# Recognizing a Cetobacterium glutaredoxin family protein with a minibinder

An arginine projected from a loop of the target, a glutaredoxin family protein from Cetobacterium, offering a binder both a charged tip and a long aliphatic stem. The same face carried a cysteine-bearing loop and a helix with exposed glutamates.

Target sequence: MKIILFTLPTCKYCIPAKELLNDRKDIKIINLESHEELAIKYGIRSVPTLIEERCNEFKSYVGLDQIQEFIKKNTYSKPCCKDN

Starting minibinder, 79 residues: SKERKEELIKKLKELLSKFYDEKGRDYSLLYVLLKKGSKKYIPEAKEIFEDIIEEIEDEEFKEEIKKLFEEIIKIIENN

The two are predicted to dock like this:
């Protein structure tokens, strides 16, 4: 499972999004300014956007409000690769 | 031309700066994609622009920014 926070340098709401996720070592932060192909891959239309990707599927949390919902739900996440 | 495209992007950004709101979403990715000027980004840029347009009620203003956006797209397509 990969967790990716997509940002831009001038994005006002990206600073508080990074602060909410600061104590998480499992989150990768990517600047879309140099990775435009990833915006297409994940259908990113605005920043900040958090992507939770597992087993070639992904879920998007768009904007600061949805990222806060992601944080609240984190206690129930399960690996998708255990579906035997 | 490249200079014409960047002038139009700047004008689009100035016009739209009045309509950003407090929803915690930033649509500046649009300008990043348009500045790159690759045809492969046109579908994504159009989706972002439609999201922006849906939040605007002033039909005359919508038409103004649509014409501006379409001119930018034509420049990219003719590259």
């Amino acid at each position: 499972m990969k967790i990716i926070l997509f940002t831009l340098p001038t994005c006002k709401y990206c600073i508080p999004a990074k602060e909410l996720l600061n104590d998480r070592k499992d989150i990768k932060i990517i600047n879309l300014e140099s990775h435009e192909e990833l915006a297409i891959k994940y259908g990113i239309r605005s920043v900040p956007t958090l992507i939770e990707e597992r087993c070639n599927e992904f879920k998007s949390y768009v904007g600061l409000d949805q990222i806060q919902e992601f944080i609240k739900k984190n206690t129930y996440s399960k690996p998708c690769c255990k579906d035997n | 031309s490249k200079e014409r495209k960047e002038e139009l992007i700047k004008k689009l950004k100035e016009l739209l700066s009045k309509f950003y709101d407090e929803k915690g979403r930033d649509y500046s990715l649009l300008y990043v994609l348009l500045k790159k000027g690759s045809k492969k980004y046109i579908p994504e840029a159009k989706e972002i622009f439609e999201d922006i347009i849906e939040e605007i009620e002033d039909e005359e203003f919508k038409e103004e920014i649509k014409k501006l956006f379409e001119e930018i797209i034509k420049i990219i397509e003719n590259n």

In the starting model, binder loop residues G24 and D26 formed backbone hydrogen bonds with target L64 and V47, respectively. The binder's second helix lay against target L8, L32 and E36, while its third met target I40 and the arginine, R45.

All structures were computed, and whether a substitution strengthened, weakened or preserved binding was likewise predicted rather than measured. Each round modified the template, meaning the best design so far.

## Round 1: D26->E, L33->A

With D26->E and L33->A, interaction with the target was predicted to be strongly disfavoured. Binder D26 had rested against target C11 and V47, and binder L33 against target E36. No reliable complex emerged, leaving the effects of the longer acid and the trimmed hydrophobic side chain unresolved.

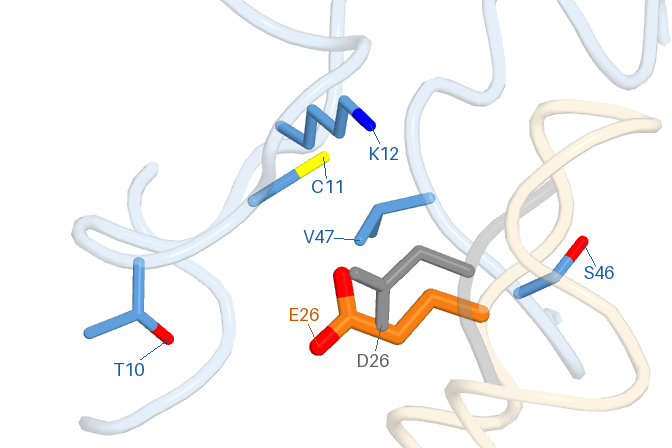
D26->E near target C11, K12 and V47, with the old side chain gray, the new one orange and target residues blue. Throughout, dashed lines are the polar contacts of just the one model drawn; only those that persist from model to model count as bonds in the text.

## Round 2: R25->V, S28->A, E44->L, D51->N

Swapping in R25->V, S28->A, E44->L and D51->N gave a far weaker predicted binder. In the template, R25 had leaned on target V62 and D51 had paired with target R45, while S28 and E44 only grazed the surface. The variant could not be placed reliably, and no single cause stood out.

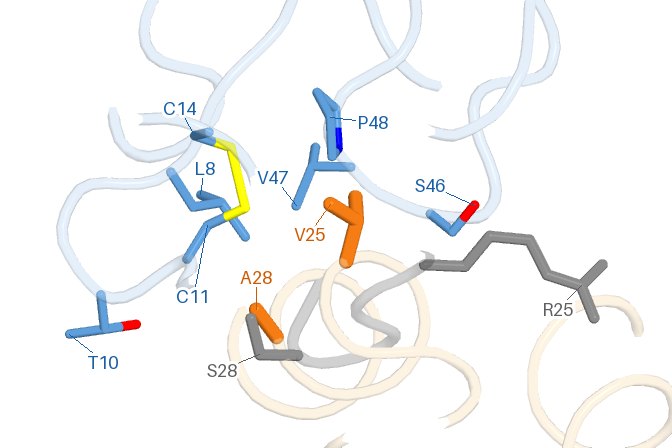
R25->V and S28->A, laid onto the earlier pose, near target L8, T10 and S46.

## Round 3: D26->R

The binder bearing D26->R was predicted to stick less well than the template. The aspartate's contacts with target C11 and V47 gave way to glancing ones with R45 and S46, and binder G24 lost its bond to target L64. Despite new contacts elsewhere, the long, positive side chain apparently unseated the loop.

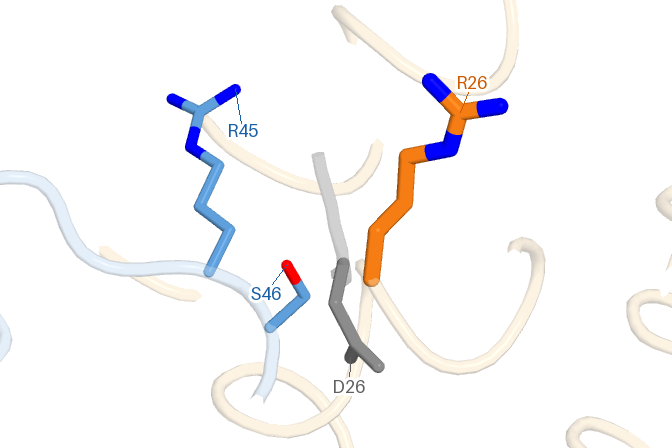
D26->R near target R45 and S46, with the old binder laid onto the new pose.

## Round 4: R25->E, Y27->E, K36->Q, Y41->F

Once R25->E, Y27->E, K36->Q and Y41->F were made, the binder was expected to bind far worse. No dependable pose was found. Removing binder Y27 from target S46, neutralizing the lysine paired with target E36, or crowding the loop with acids could each have contributed.

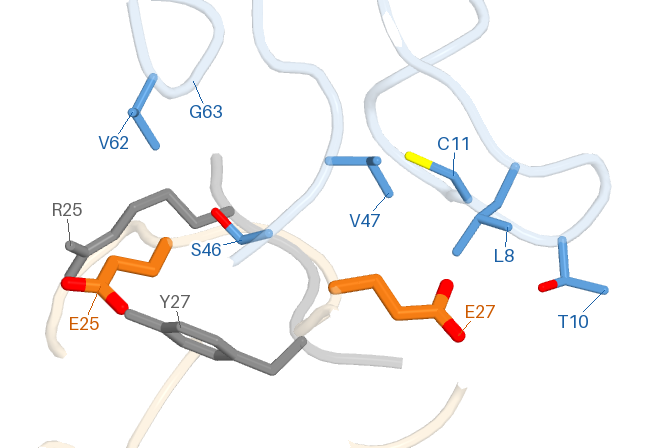
R25->E and Y27->E near target S46, V47 and V62.

## Round 5: V32->S, K40->N

Under V32->S and K40->N, the modelled interaction was disfavoured. Binder V32, on helix 2, had covered target L8, whereas serine merely brushed target E36. Binder K40 had made little contact to lose, so the missing hydrophobic cover seemed the likelier cause.

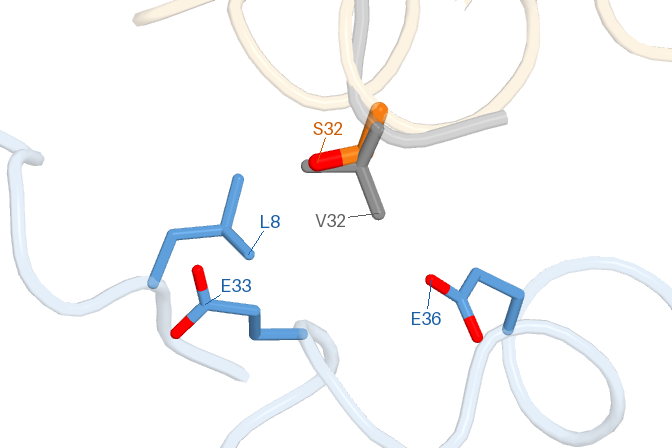
V32->S beside target L8, E33 and E36.

## Round 6: S28->D, Y41->F, I48->V, D51->L

Introducing S28->D, Y41->F, I48->V and D51->L left a much weaker binder in the prediction. On binder helix 3, I48 and D51 had supplied packing and countercharge to target R45. Reducing both may have hurt, as may placing an acid near target L8, but there was no trustworthy structure to inspect.

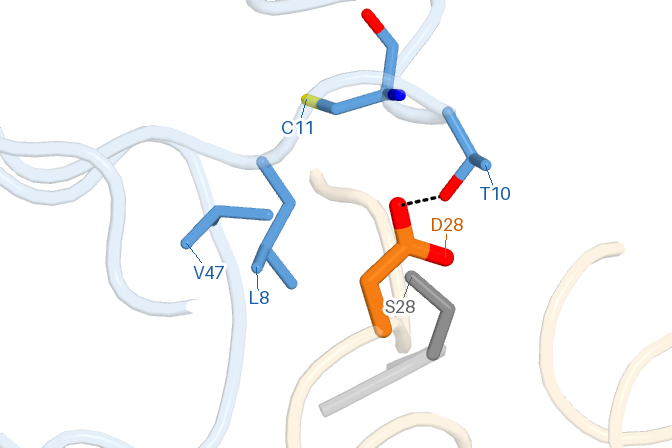
S28->D near target L8, T10 and C11.

## Round 7: E22->A, Y27->F, L29->W, Y41->G

The design carrying E22->A, Y27->F, L29->W and Y41->G was computed to hold the target less well than the template. At binder position 29, tryptophan gave up leucine's contacts with target I44 and R45 and reached L8, E36 and A39. Glycine abandoned the tyrosine's packing against target E36 and I40, while binder F27 still met target S46. The losses apparently outweighed new loop contacts.

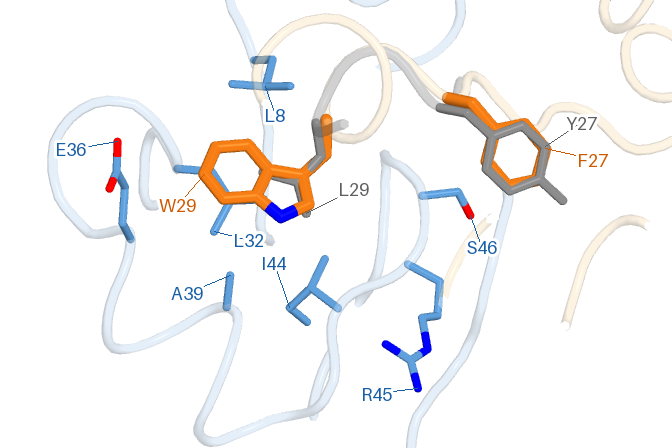
L29->W and Y27->F among target L8, L32, E36, R45 and S46.

## Round 8: E22->D, R25->Y, V32->Y, F61->I

With E22->D, R25->Y, V32->Y and F61->I made, the binder was predicted to bind better, and it became the template. Binder Y25 spread across target S46, V62 and G63, where arginine had covered only V62. Binder Y32 kept the contact with target L8, added E33, and hydrogen-bonded to E36 and the S34 backbone.

In the loop, binder D22 gained a backbone hydrogen bond to target Y13, binder D21 and D26 engaged target K12, and binder S28 bonded to the backbone of target T10. Binder I61 lay outside the interface. The tyrosines, with broad rings and polar tips, were plausible contributors, although neither was tested alone.

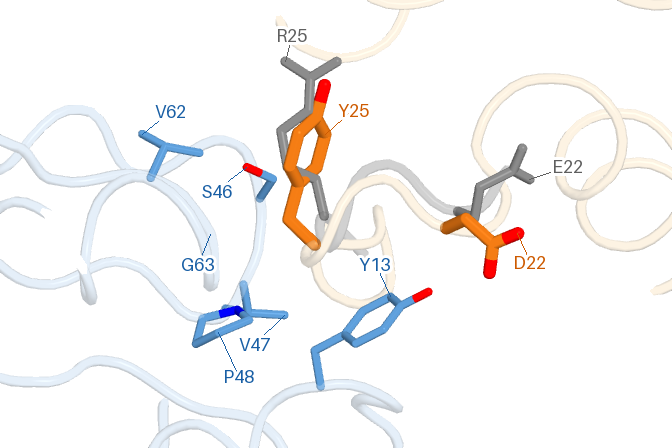
R25->Y and E22->D near target Y13, S46, V62 and G63.

## Round 9: D21->E, A45->S, E47->K, D51->N

Under D21->E, A45->S, E47->K and D51->N, predicted binding was essentially unaffected, and the template was retained. Salt bridges from binder D21 to target K12, and from binder E47 and D51 to target R45, disappeared, although N51 still lay against that arginine. These ion pairs seemed to contribute little, perhaps because water competed for the charges.

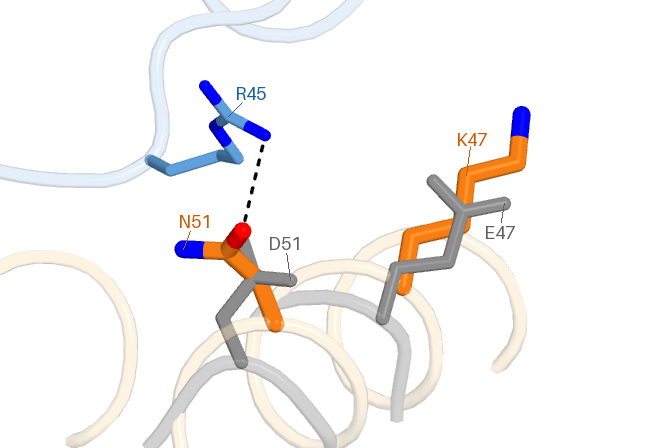
D51->N and E47->K beside target R45.

## Round 10: K23->P, L29->F, Y32->R, K36->V

Swapping in K23->P, L29->F, Y32->R and K36->V produced a far weaker computed binder, with no credible docking arrangement. Binder L29 had nestled among target L8, L32 and I44, where a ring may have fitted poorly. The set also replaced both polar partners of target E36 and put proline in the loop.

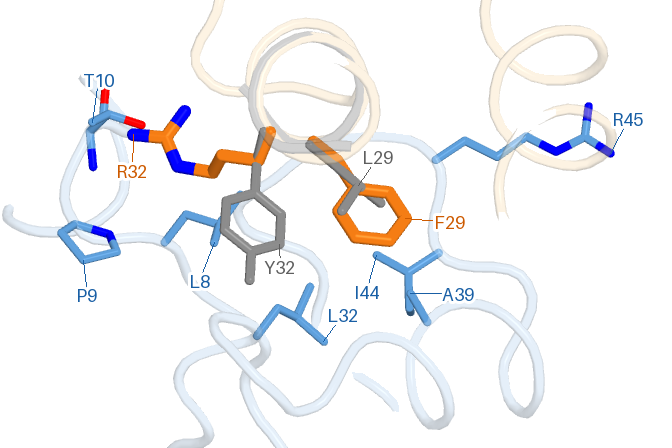
Y32->R and L29->F, laid onto the earlier pose, near target L8, L32 and I44.

## Round 11: S28->Y, D51->F

The binder bearing S28->Y and D51->F was predicted to adhere far worse than the template, and its placement was uncertain. Binder S28, early in helix 2, had bonded to the backbone of target T10. Since the charge of binder D51 had appeared dispensable, a shortage of room for one or both rings was a reasonable inference.

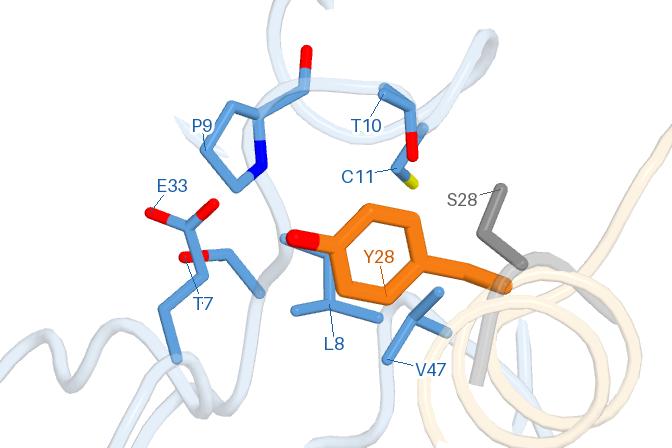
S28->Y, laid onto the earlier pose, near target L8, P9 and T10.

## Round 12: F19->Y, L33->F

After F19->Y and L33->F, the binder was expected to bind about equally well, and neither substitution was kept. Binder F33 rested on target E36 as leucine had, suggesting room for a ring but little reward. Binder position 19, on helix 1, remained out of steady contact.

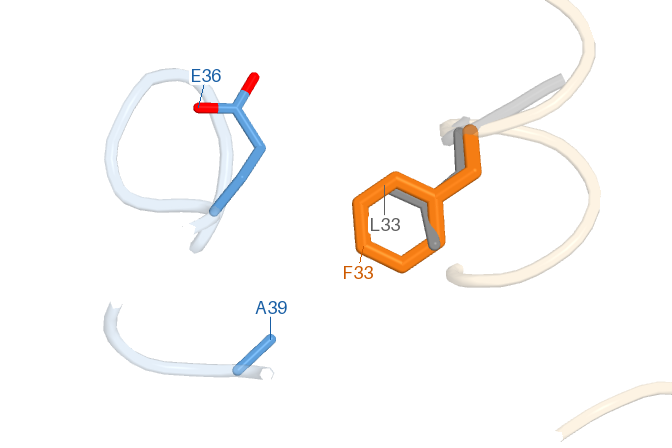
L33->F beside target E36 and A39.

## Round 13: E44->F

Under E44->F, the predicted interaction was favoured, and the variant became the template. The glutamate on binder helix 3 had lain against target I40; phenylalanine covered both A39 and I40. Nearby, binder K40 gained a salt bridge and Y41 a hydrogen bond with target E37. A nonpolar ring probably suited this hydrophobic patch better than a carboxylate, which is costly to remove from water.

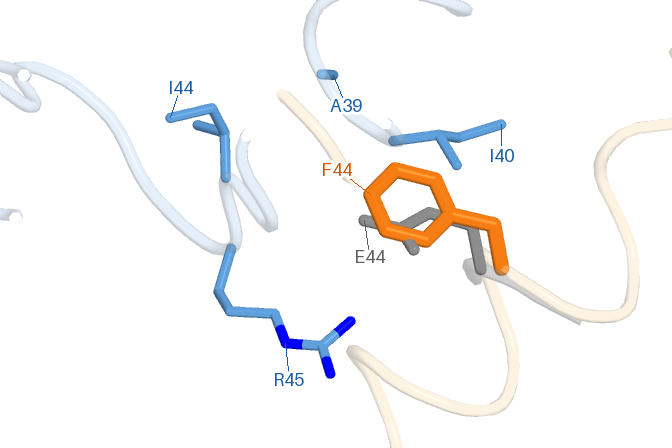
E44->F near target A39, I40, I44 and R45.

## Round 14: D22->Y, K23->P, G24->W, Y32->E

Introducing D22->Y, K23->P, G24->W and Y32->E made for a far weaker predicted binder. Binder W24 preserved the backbone bond to target L64 and added packing. Binder E32, however, lost the tyrosine's hydrogen bonds and brought negative charge close to target E33 and E36. Repulsion was a likely cause, though the loop substitutions could not be excluded.

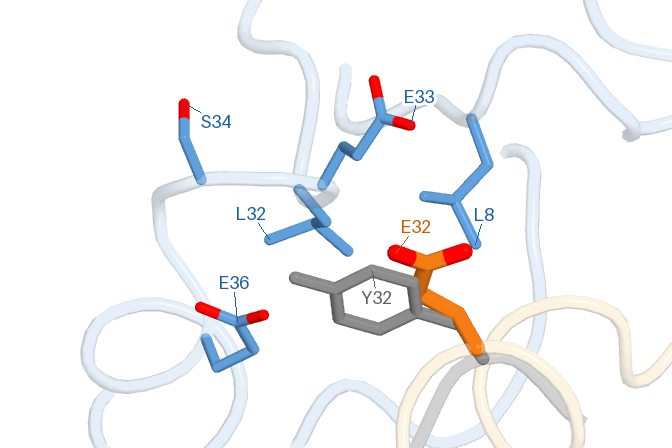
Y32->E near target L8, E33, S34 and E36.

## Round 15: L29->V

The binder with L29->V was modelled to stick less well than the template. Leucine had reached target L32 and I44; the shorter valine kept L8 but otherwise met R45, S46 and V47. Binder S28 also lost its bond to target T10. Leucine's reach into the hydrophobic cluster therefore appeared to matter.

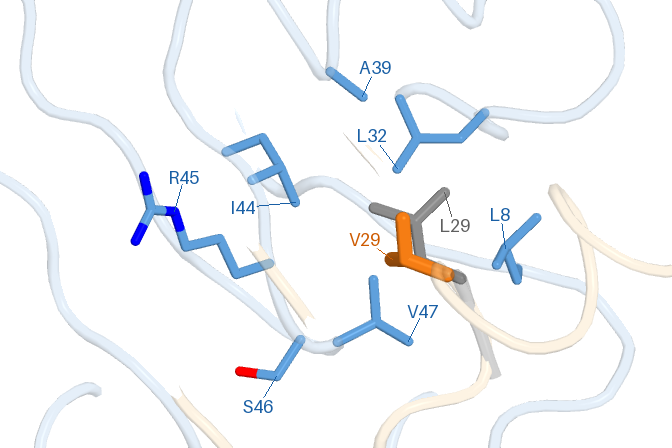
L29->V among target L8, L32, I44 and V47.

## Round 16: E3->R, L16->I

With E3->R and L16->I made, the binder was predicted to bind better, and both were carried forward. Neither helix 1 position held a steady target contact before or after. Binder Y32 regained its packing against target L8, but the contacts did not explain how these substitutions helped.

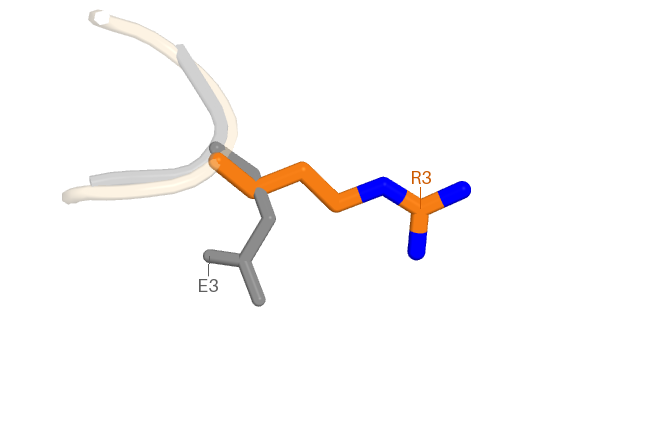
E3->R, with no target residue close enough to be drawn.

## Round 17: G24->I, D26->L

Under G24->I and D26->L, the computed interaction was strongly disfavoured, and no well-defined complex resulted. These binder loop positions had bonded to the backbone of target L64, V47 and K12. Leucine could not reproduce aspartate's side-chain hydrogen bonding, and isoleucine may have restricted a turn that glycine allowed.

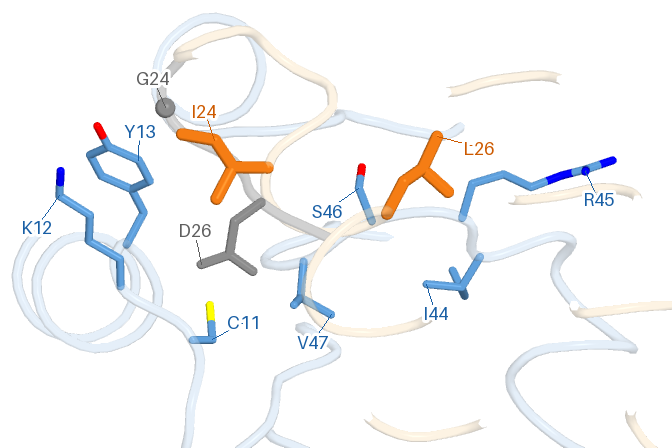
D26->L and G24->I, laid onto the earlier pose, near target C11, K12 and V47.

## Round 18: F44->Y, I48->E

Swapping in F44->Y and I48->E yielded a weaker predicted binder. Binder Y44 kept the ring's packing and added hydrogen bonds to target A39, I44 and R45, while binder E48 lay against R45 without forming a salt bridge. Binder L29 lost target L32, and binder Y41 its bond to target E37. The added polarity may have cost more than the new bonds returned.

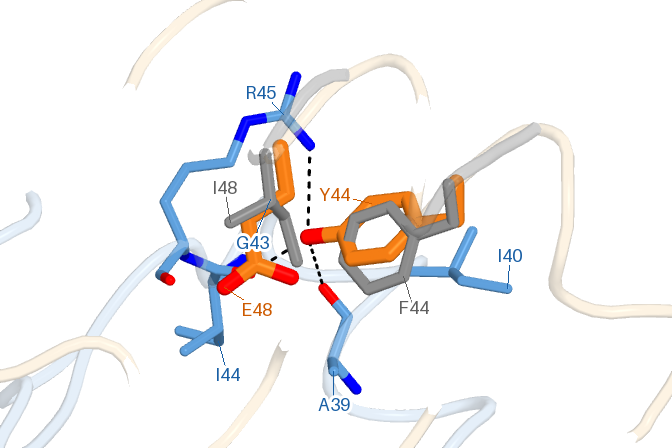
F44->Y and I48->E near target A39, I40, I44 and R45.

## Round 19: Y25->L, Y27->Q

The binder bearing Y25->L and Y27->Q was predicted to hold the target far worse than the template. Binder L25 still met target S46, V62 and G63, but Q27 only skimmed target R45 and S46, where tyrosine had packed. This pointed toward the ring at position 27, without isolating it.

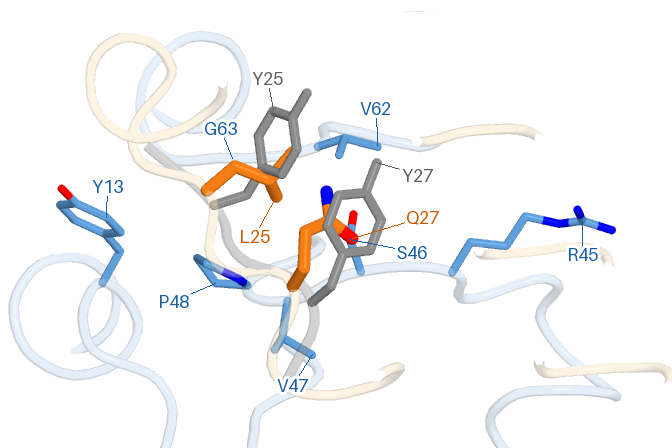
Y25->L and Y27->Q near target R45, S46, V62 and G63.

## The final design and what the target favoured

The best design overall came from round 16 and was predicted to bind far better than the start, with a confidently modelled interface. It carried E3->R, L16->I, E22->D, R25->Y, V32->Y, E44->F and F61->I.

Final sequence: SKRRKEELIKKLKELISKFYDDKGYDYSLLYYLLKKGSKKYIPFAKEIFEDIIEEIEDEEIKEEIKKLFEEIIKIIENN

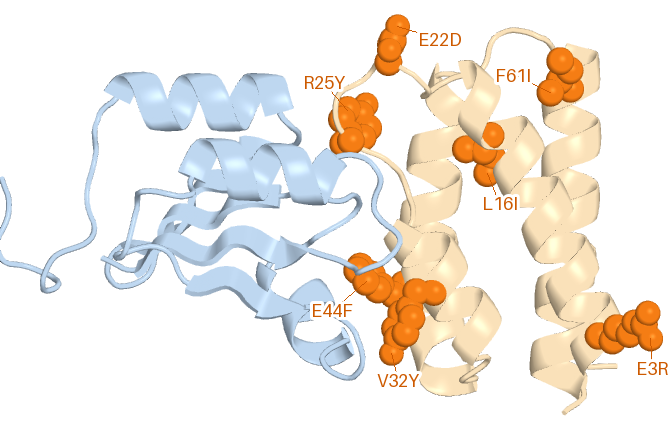
The final complex, with the target pale blue, the binder pale orange and side chains that differ from the start as orange spheres.

The predictions favoured a binder loop fastened to the target's backbone through G24 and D26, followed by a small S28 bonding to target T10. Tyrosines at binder positions 25 and 27 covered the surface around target R45, S46 and V62. On helix 2, the preferred design had leucine at 29 for the target's L8, L32 and I44 cluster, and tyrosine at 32 to combine packing with hydrogen bonds near target E36. On helix 3, phenylalanine at 44 suited target A39 and I40.

Salt bridges to target R45 appeared dispensable, and binder position 33 accepted leucine or phenylalanine. The predictions disfavoured designs that replaced binder D26, enlarged S28, shortened or enlarged L29, removed the ring at 27, or put serine or a charged residue at 32. Among these cautions, only D26->R and L29->V were tested alone; the rest were inferred from grouped substitutions.